# Reshaping a minibinder for a histidine phosphatase family protein

A single tryptophan sat among the valines, leucines and histidines of this site, a patch of helices, strands and loops on a histidine phosphatase family protein from Actinomycetes. The binder was an 88-residue minibinder. Every structure and binding change here came from a computer model judging predicted interfaces, with nothing measured.

Target sequence: MRGCGRSVSGRLRGDRTRGCPGRQIPAPDDDRLDHRGPVPGAETRREVATRVQACVRELMADRDHDHVVVTHGYAQTFVVTTWLQVPTEAVGFASFATRPGAITHLRHDDYWRNRAVVALADTSHLEGGLQDPH

Starting binder: DDDDDDDEDEEEREIKRRAVRRARFLLRFANILILSRSDNRLIRIKRAFLRLIRARPGVEVRWRPDGMVVFTINPDFDDDDEDDDDDQ

Here is the predicted structure of the unmutated complex.
């Protein structure tokens, strides 16, 4: 129940939120984190980010294992921001676009001690000849 | 052309296969790898990935009912791709 889920307080129908009933408007620029939409049970951006951050912090603390996270597009933004240690107060406008089958590759650099985003939403393995392999 | 009954999801299976194969390769160099999925039927990575990864010792799977799945790879994991040929 804890960690990387997003189902508890409602939401815009998974990651295809554009189809939600009409009176939705974007959060105002001065309240990106705490605006709560009119949908009953809607989470704020801060609430979603906080849930995902808790999960990702567990993975980051586990330096002896590697992890594969299979998730939908909205939550993955906060996986990446947490990886980069972006504070929650700074994620109000964050969005990393992706599409099904894309791969984001995160790697800790032990020498420089950077948290690298080696590739973001890479689809090179899906391009060119899905139906016509050579 | 004809993606009728016999080849249902065939293109989706190819997308899934390529994503999983690429992810297995990248695991050698990754600390966290994110595979994006859709909430529609265009790509169903979860089952194919489970078949490819779960058959190996040293992989722990944590399933979340909200559609996020986390695989944790034990350091003893042997990522030898030749083992997958045994399922032919």
């Amino acid at each position: 129940m804890r960690g990387c889920g997003r189902s508890v307080s409602g939401r815009l129908r998974g990651d295809r939120t554009r189809g939600c009933p009409g009176r939705q408007i974007p959060a105002p620029d001065d309240d990106r984190l705490d605006h709560r939409g009119p949908v009953p049970g809607a989470e704020t951006r801060r609430e979603v980010a906080t849930r995902v951050q808790a999960c990702v912090r567990e993975l980051m603390a586990d330096r002896d294992h590697d992890h594969v996270v299979v998730t939908h597009g909205y939550a993955q933004t906060f996986v990446v921001t947490t990886w980069l240690q972006v504070p929650t107060e700074a994620v109000g406008f964050a969005s990393f676009a992706t599409r099904p089958g894309a791969i984001t590759h995160l790697r800790h650099d032990d020498y420089w001690r950077n948290r690298a985003v080696v590739a973001l939403a890479d689809t090179s393995h899906l391009e060119g000849g899905l139906q016509d392999p050579h | 052309d004809d993606d009728d009954d016999d080849d249902e999801d065939e293109e989706e299976r190819e997308i899934k296969r390529r994503a999983v194969r690429r992810a297995r390769f990248l695991l050698r160099f990754a600390n966290i790898l994110i595979l994006s999925r859709s909430d529609n039927r265009l790509i169903r990575i979860k089952r194919a990935f489970l078949r490819l990864i779960r058959a190996r010792p040293g992989v722990e799977v944590r399933w979340r009912p909200d559609g996020m799945v986390v695989f944790t790879i034990n350091p003893d994991f042997d990522d030898d791709d030749e083992d997958d040929d045994d399922d032919q």

Each candidate was made from the template, meaning the best design so far, and compared with it. The first template was the starting binder, which had no reliable placement on the target.

## 1. F29Y/A30L/R37M/S38D

F29Y/A30L/R37M/S38D left computed binding about the same. The substitutions fell in the binder's first helix, first strand and loops. Neither design settled into a credible pose, so there were no contacts to compare, and the template stayed.

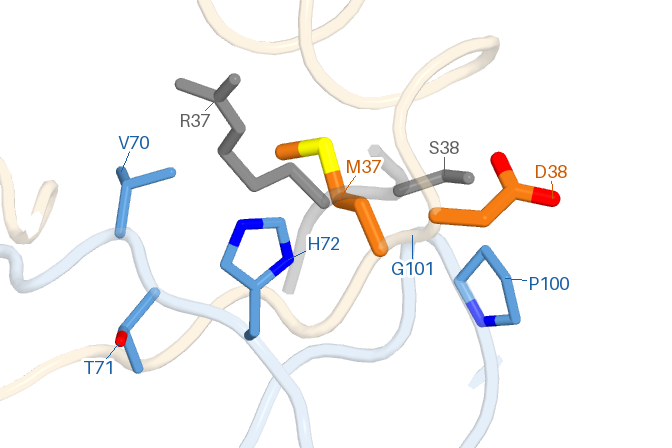
Binder substitutions R37M and S38D, with old side chains in gray, new ones in orange, and target V70, T71, H72, P100 and G101 in blue. Dashes in these pictures mark polar contacts in a single prediction; some don't hold up in repeat predictions, and the text doesn't count them.

## 2. I34V/L35D

With I34V/L35D, the candidate roughly tied the template in silico. Shortening one hydrophobic side chain of the first strand and putting a charge beside it still gave no dependable placement. Neither substitution was kept.

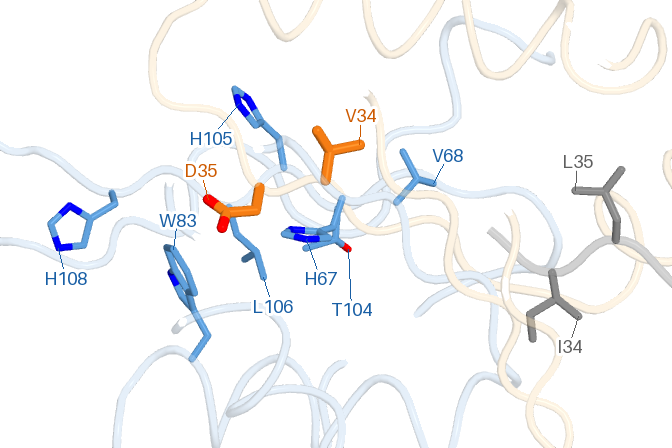
I34V and L35D near target H67, V68, W83 and L106, with the old binder laid onto the new pose.

## 3. R64L/M68S

R64L/M68S outperformed the template in silico and replaced it. A defined pose emerged: binder L64, in the second strand, lay against target C55, while binder S68, in the third, hydrogen-bonded to target T71.

Leucine plausibly suited the nonpolar cysteine better than a charged arginine did, and serine offered a small polar partner for threonine. Because they arrived together, neither could take sole credit.

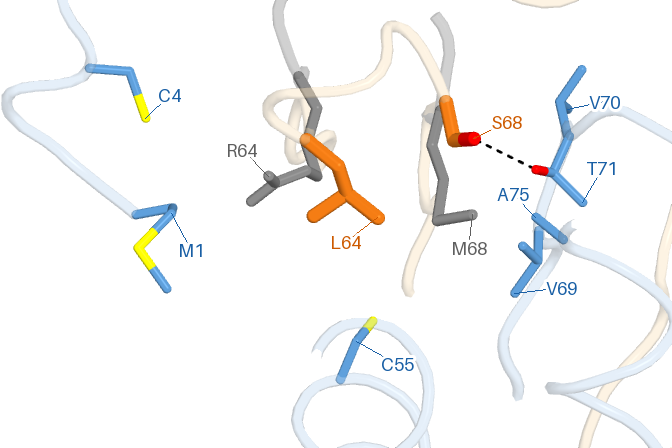
M68S and R64L with target C55, V69, V70, T71 and A75.

## 4. R62K/D66S

Computed binding went down with R62K/D66S, and the template stood. Binder R62, in the second strand, had formed a salt bridge with target E58, and binder loop residue D66 another with target R51. The candidate could not be placed reliably. Serine removed a charge, while lysine kept one but lacked arginine's broad hydrogen-bonding tip; either might have mattered.

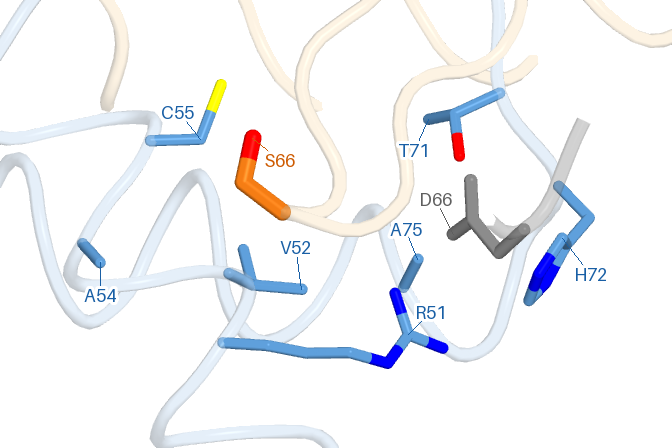
D66S near target R51, V52 and C55, with the candidate laid onto the earlier pose.

## 5. I45Y/V70F

The I45Y/V70F candidate underperformed in silico and was dropped. Its pose became uncertain. Binder I45, in the second helix, had made no lasting target contact, whereas binder V70, in the third strand, had nestled against target L59 and V69. Phenylalanine may have crowded that spot, though tyrosine could also have disturbed the binder's own fold.

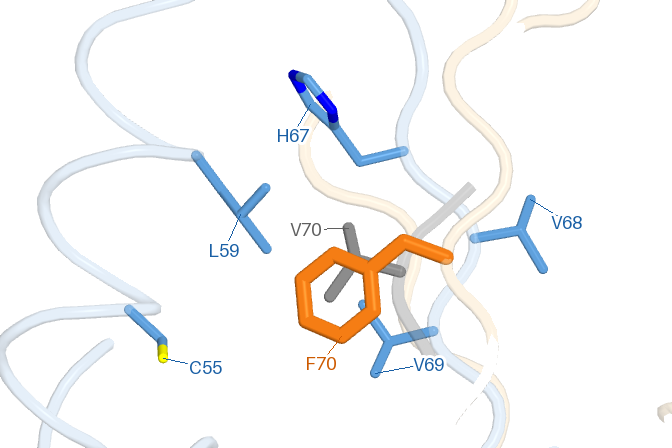
Binder V70F with target C55, L59, H67, V68 and V69.

## 6. F29S/L35D/L42M/D66E

F29S/L35D/L42M/D66E lowered computed binding and was not kept. No convincing pose remained. In the template, binder L35 had paired its backbone with target V69 and T71 and rested its side chain on target V70 and I103.

Burying aspartate there seemed the likeliest problem. However, the other binder positions had contacts too: F29 a backbone hydrogen bond to target H105, L42 a glancing touch on target V70, and D66 its salt bridge.

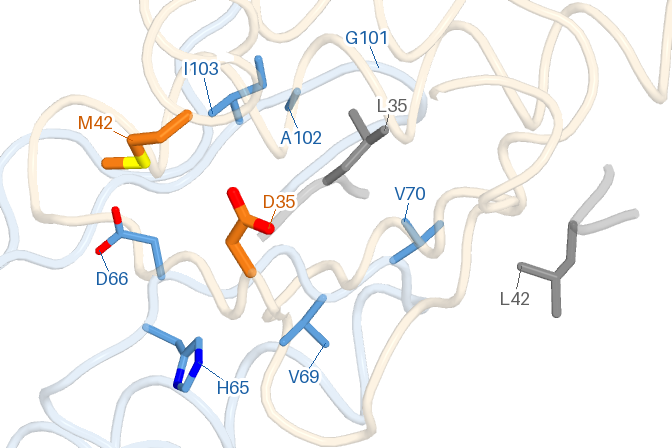
L35D and L42M near target V69, V70 and I103, with the candidate laid onto the earlier pose.

## 7. I15F/R18L/A23N/A30N

Computed binding held about level with I15F/R18L/A23N/A30N, so the template remained. In the binder's first helix, F15 lost the contact with target L126, L18 retained only target H125, and N23 no longer grazed target I103. Binder loop residue N30 traded packing against target H105 for a backbone hydrogen bond to target D66. New packing elsewhere, including binder L33 against target I103, may have offset the losses.

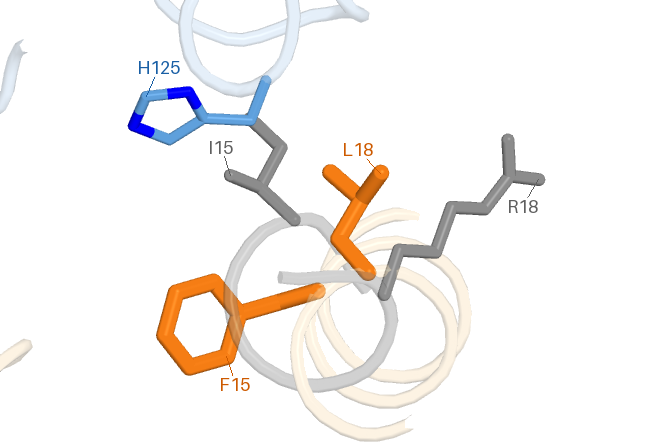
R18L and I15F with target H125, the old binder laid onto the new pose.

## 8. R18K/A30P

R18K/A30P made no real difference in silico and was left behind. The pose shifted, binder K18 gave up arginine's contacts with target H125, G129 and L130, and binder P30 met target H72 instead of H105. Binder N31 also lost hydrogen bonds to target L106 and H108. The contacts did not explain why this cost so little.

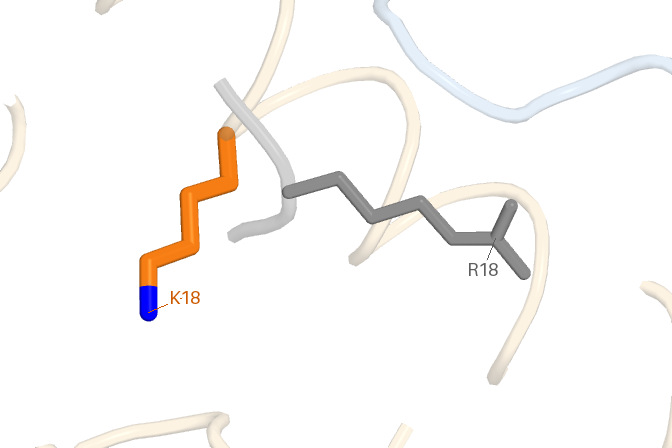
R18K with the old binder laid onto the new pose and no target residue close enough to draw.

## 9. F29Q/R37M

Computed binding went up with F29Q/R37M, which became the template. Binder Q29 preserved the backbone hydrogen bond to target H105. Binder M37, in the first strand, stayed paired with the backbone of target T71, but its packing moved from target T71 and H72 to G101. Elsewhere, binder N31 reached target W83, the site's tryptophan.

An uncharged side chain may have fitted better beside the glycine, though R37M had not rescued the first candidate and was never tested alone.

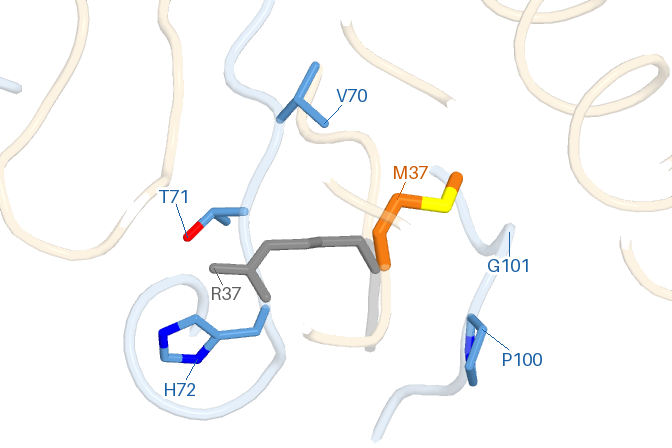
R37M with target V70, T71, H72, P100 and G101.

## 10. A30L/I32L/V70A/I73M

A30L/I32L/V70A/I73M underperformed by a wide margin in silico and was discarded. It had no trustworthy pose. Binder I32, in the first strand, had fitted against target L59, W83 and L106, and binder V70 had also touched L59. Moving the branch on one side chain and trimming the other may have loosened this hydrophobic cluster. Binder A30 and I73, which had met target H105 and D66 respectively, remained suspects too.

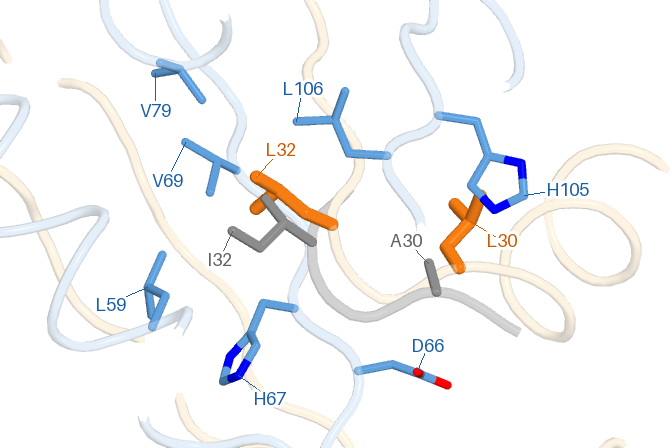
I32L and A30L with target L59, H67, H105 and L106.

## 11. N31R/F71L

N31R/F71L sent computed binding sharply down, leaving the template in place. Backbone pairing survived at both positions. However, binder R31 lost asparagine's contacts with target W83, R107 and H108 and came close to the like-charged target R63. Binder L71, in the third strand, still touched target V68 but no longer V70. Charge repulsion and thinner packing were both plausible causes.

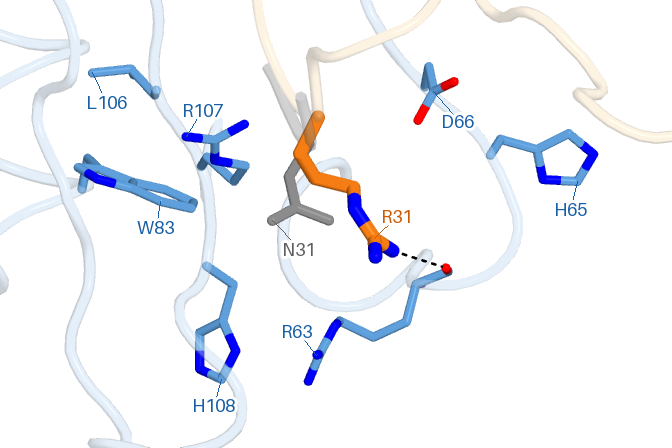
N31R with target R63, W83, L106, R107 and H108.

## 12. R18W/I32V/M37I/R62N

For R18W/I32V/M37I/R62N, computed binding fell steeply, and nothing was carried forward. The binder no longer had a clear placement. Its N62 lacked the charge for a salt bridge with target E58, and its V32 offered less bulk to target L59, W83 and L106. The other substitutions altered binder residues that had met target H125 and G101, so the cause could not be isolated.

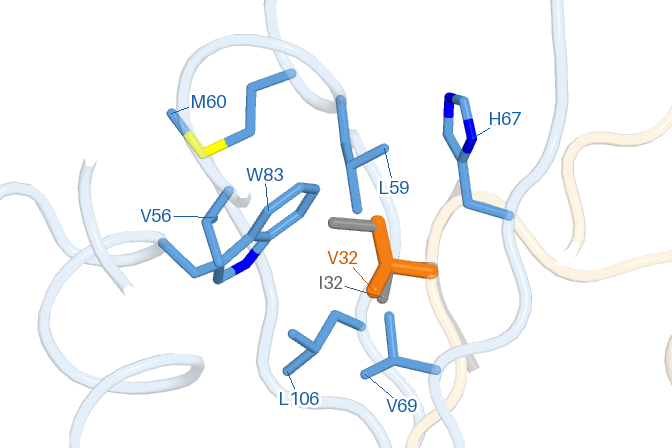
I32V with target L59, M60, W83 and L106.

## 13. R22Q/V69I

R22Q/V69I underperformed the template in silico and was set aside. Binder Q22, in the first helix, touched target I103 and H125 just as arginine had. Binder I69, in the third strand, kept its backbone bond to target V70 but lost the packing there, and binder N31 slipped off target W83. The larger isoleucine may have nudged the strands out of their close fit.

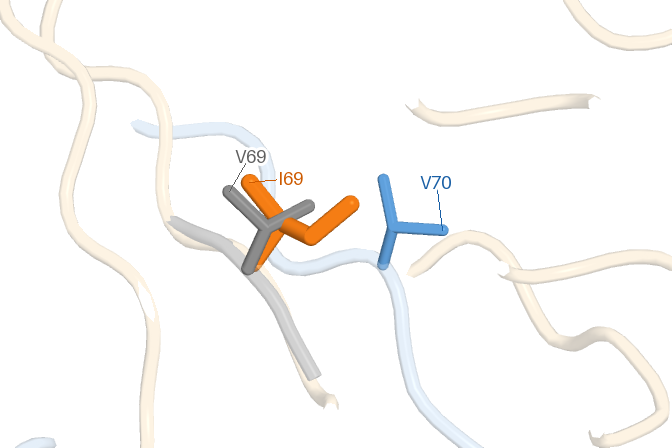
Binder V69I beside target V70.

## 14. L33Y/D66E

After L33Y/D66E, computed binding dropped heavily and the template was retained. No reliable pose was found. Binder L33 had paired with the backbone of target H67 and V69 while lying against target V68, I103 and H105, a space possibly too tight for tyrosine. Glutamate preserved the charge at binder position 66, but it had also appeared in the sixth candidate, so its extra length could not be cleared of blame.

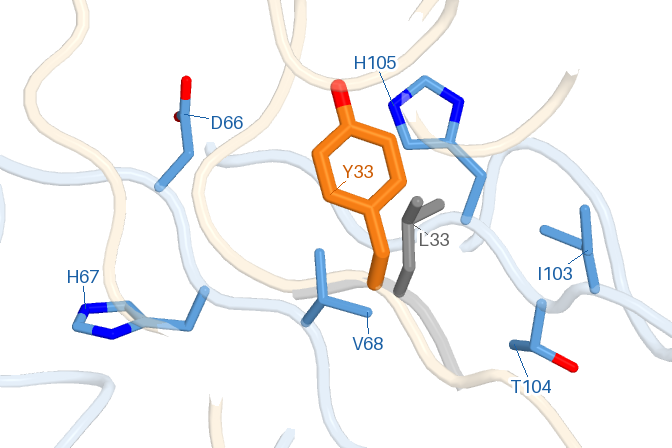
L33Y with target H67, V68, I103 and H105.

## 15. Q29E/M37F/D66P/P75K

Q29E/M37F/D66P/P75K far outperformed the template in silico and took its place. Binder E29 formed a salt bridge with target R107. In a binder loop, K75 formed another with target D66 and lay along target D64 and H65, which proline had only brushed. Binder F37 kept methionine's contacts with target T71 and G101, while binder P66 gave up the bridge to target R51.

The new charge pairs offered a reasonable explanation, although no substitution was isolated. The R51 bridge was evidently dispensable in this setting.

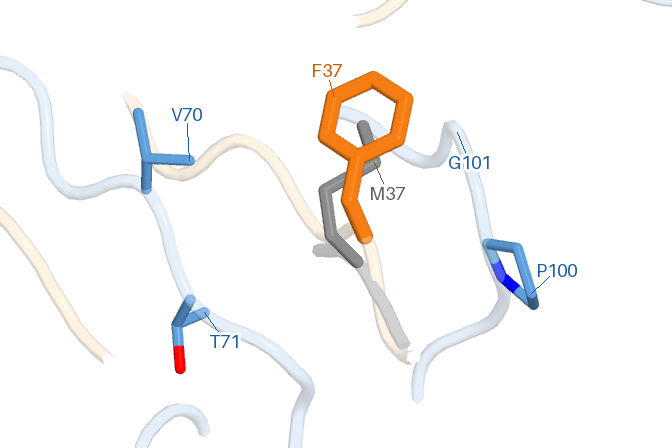
M37F with target V70, T71, P100 and G101.

## 16. F37G/I53M/R62D/I73R

F37G/I53M/R62D/I73R brought a large fall in computed binding and was rejected. Binder G37 and R73 kept their backbone bonds but lost packing against target G101 and D66, respectively. Binder M53, in the second helix, let go of target V68. Binder D62 lost the bridge to target E58, which would be expected to repel it. Backbone pairing alone apparently could not make up for these side chains.

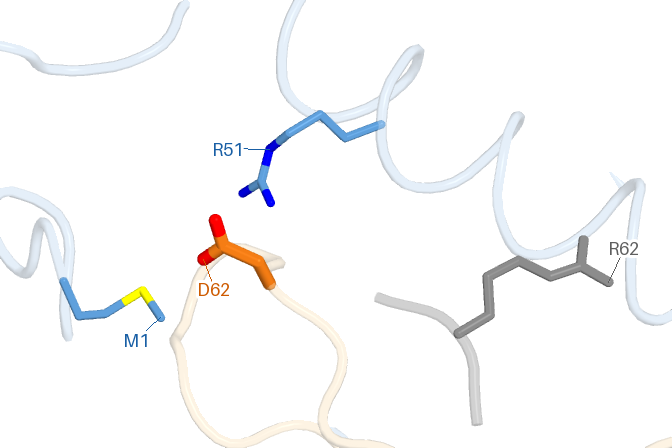
R62D with target M1 and R51, the old binder laid onto the new pose.

## The resulting design

The best design was candidate 15, whose predicted binding was far better than the start's. Altogether it carried F29E/R37F/R64L/D66P/M68S/P75K.

Final sequence: DDDDDDDEDEEEREIKRRAVRRARFLLREANILILSFSDNRLIRIKRAFLRLIRARPGVEVRWLPPGSVVFTINKDFDDDDEDDDDDQ

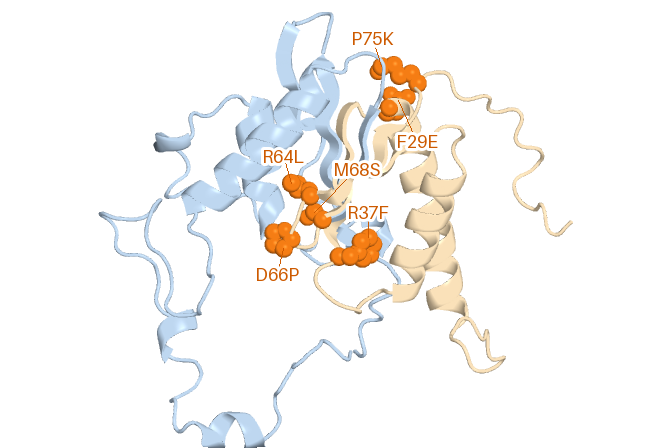
The whole final complex, with the target in pale blue, the binder in pale orange and side chains that differ from the start as orange spheres.

## What this target wanted

The predictions favored a binder that paired strands with the target. Binder residues 31 to 37 made backbone hydrogen bonds along target H67 to T71 and G101 to L106, while binder V69, F71 and I73 paired with target V70, V68 and D66.

Those strands appeared to need closely fitted side chains: binder I32 against target L59 and W83, binder L33 and L35 against target I103, and binder V70 against target L59. The favored designs also had a compact neutral residue at binder position 31, a large nonpolar one at 37, leucine at 64 and a small hydrogen-bonding residue at 68. Around that core, the predictions favored complementary charges, with binder E29, R62 and K75 facing target R107, E58 and D66.

Binder positions 15, 18 and 30 tolerated some variation. The changes to avoid, all inferred from combined substitutions, were resizing the hydrophobic strand residues at binder positions 32, 33 and 69 to 71, burying an acid at 35, stripping the side chain from 37, replacing binder R62, and putting a positive charge beside target R63.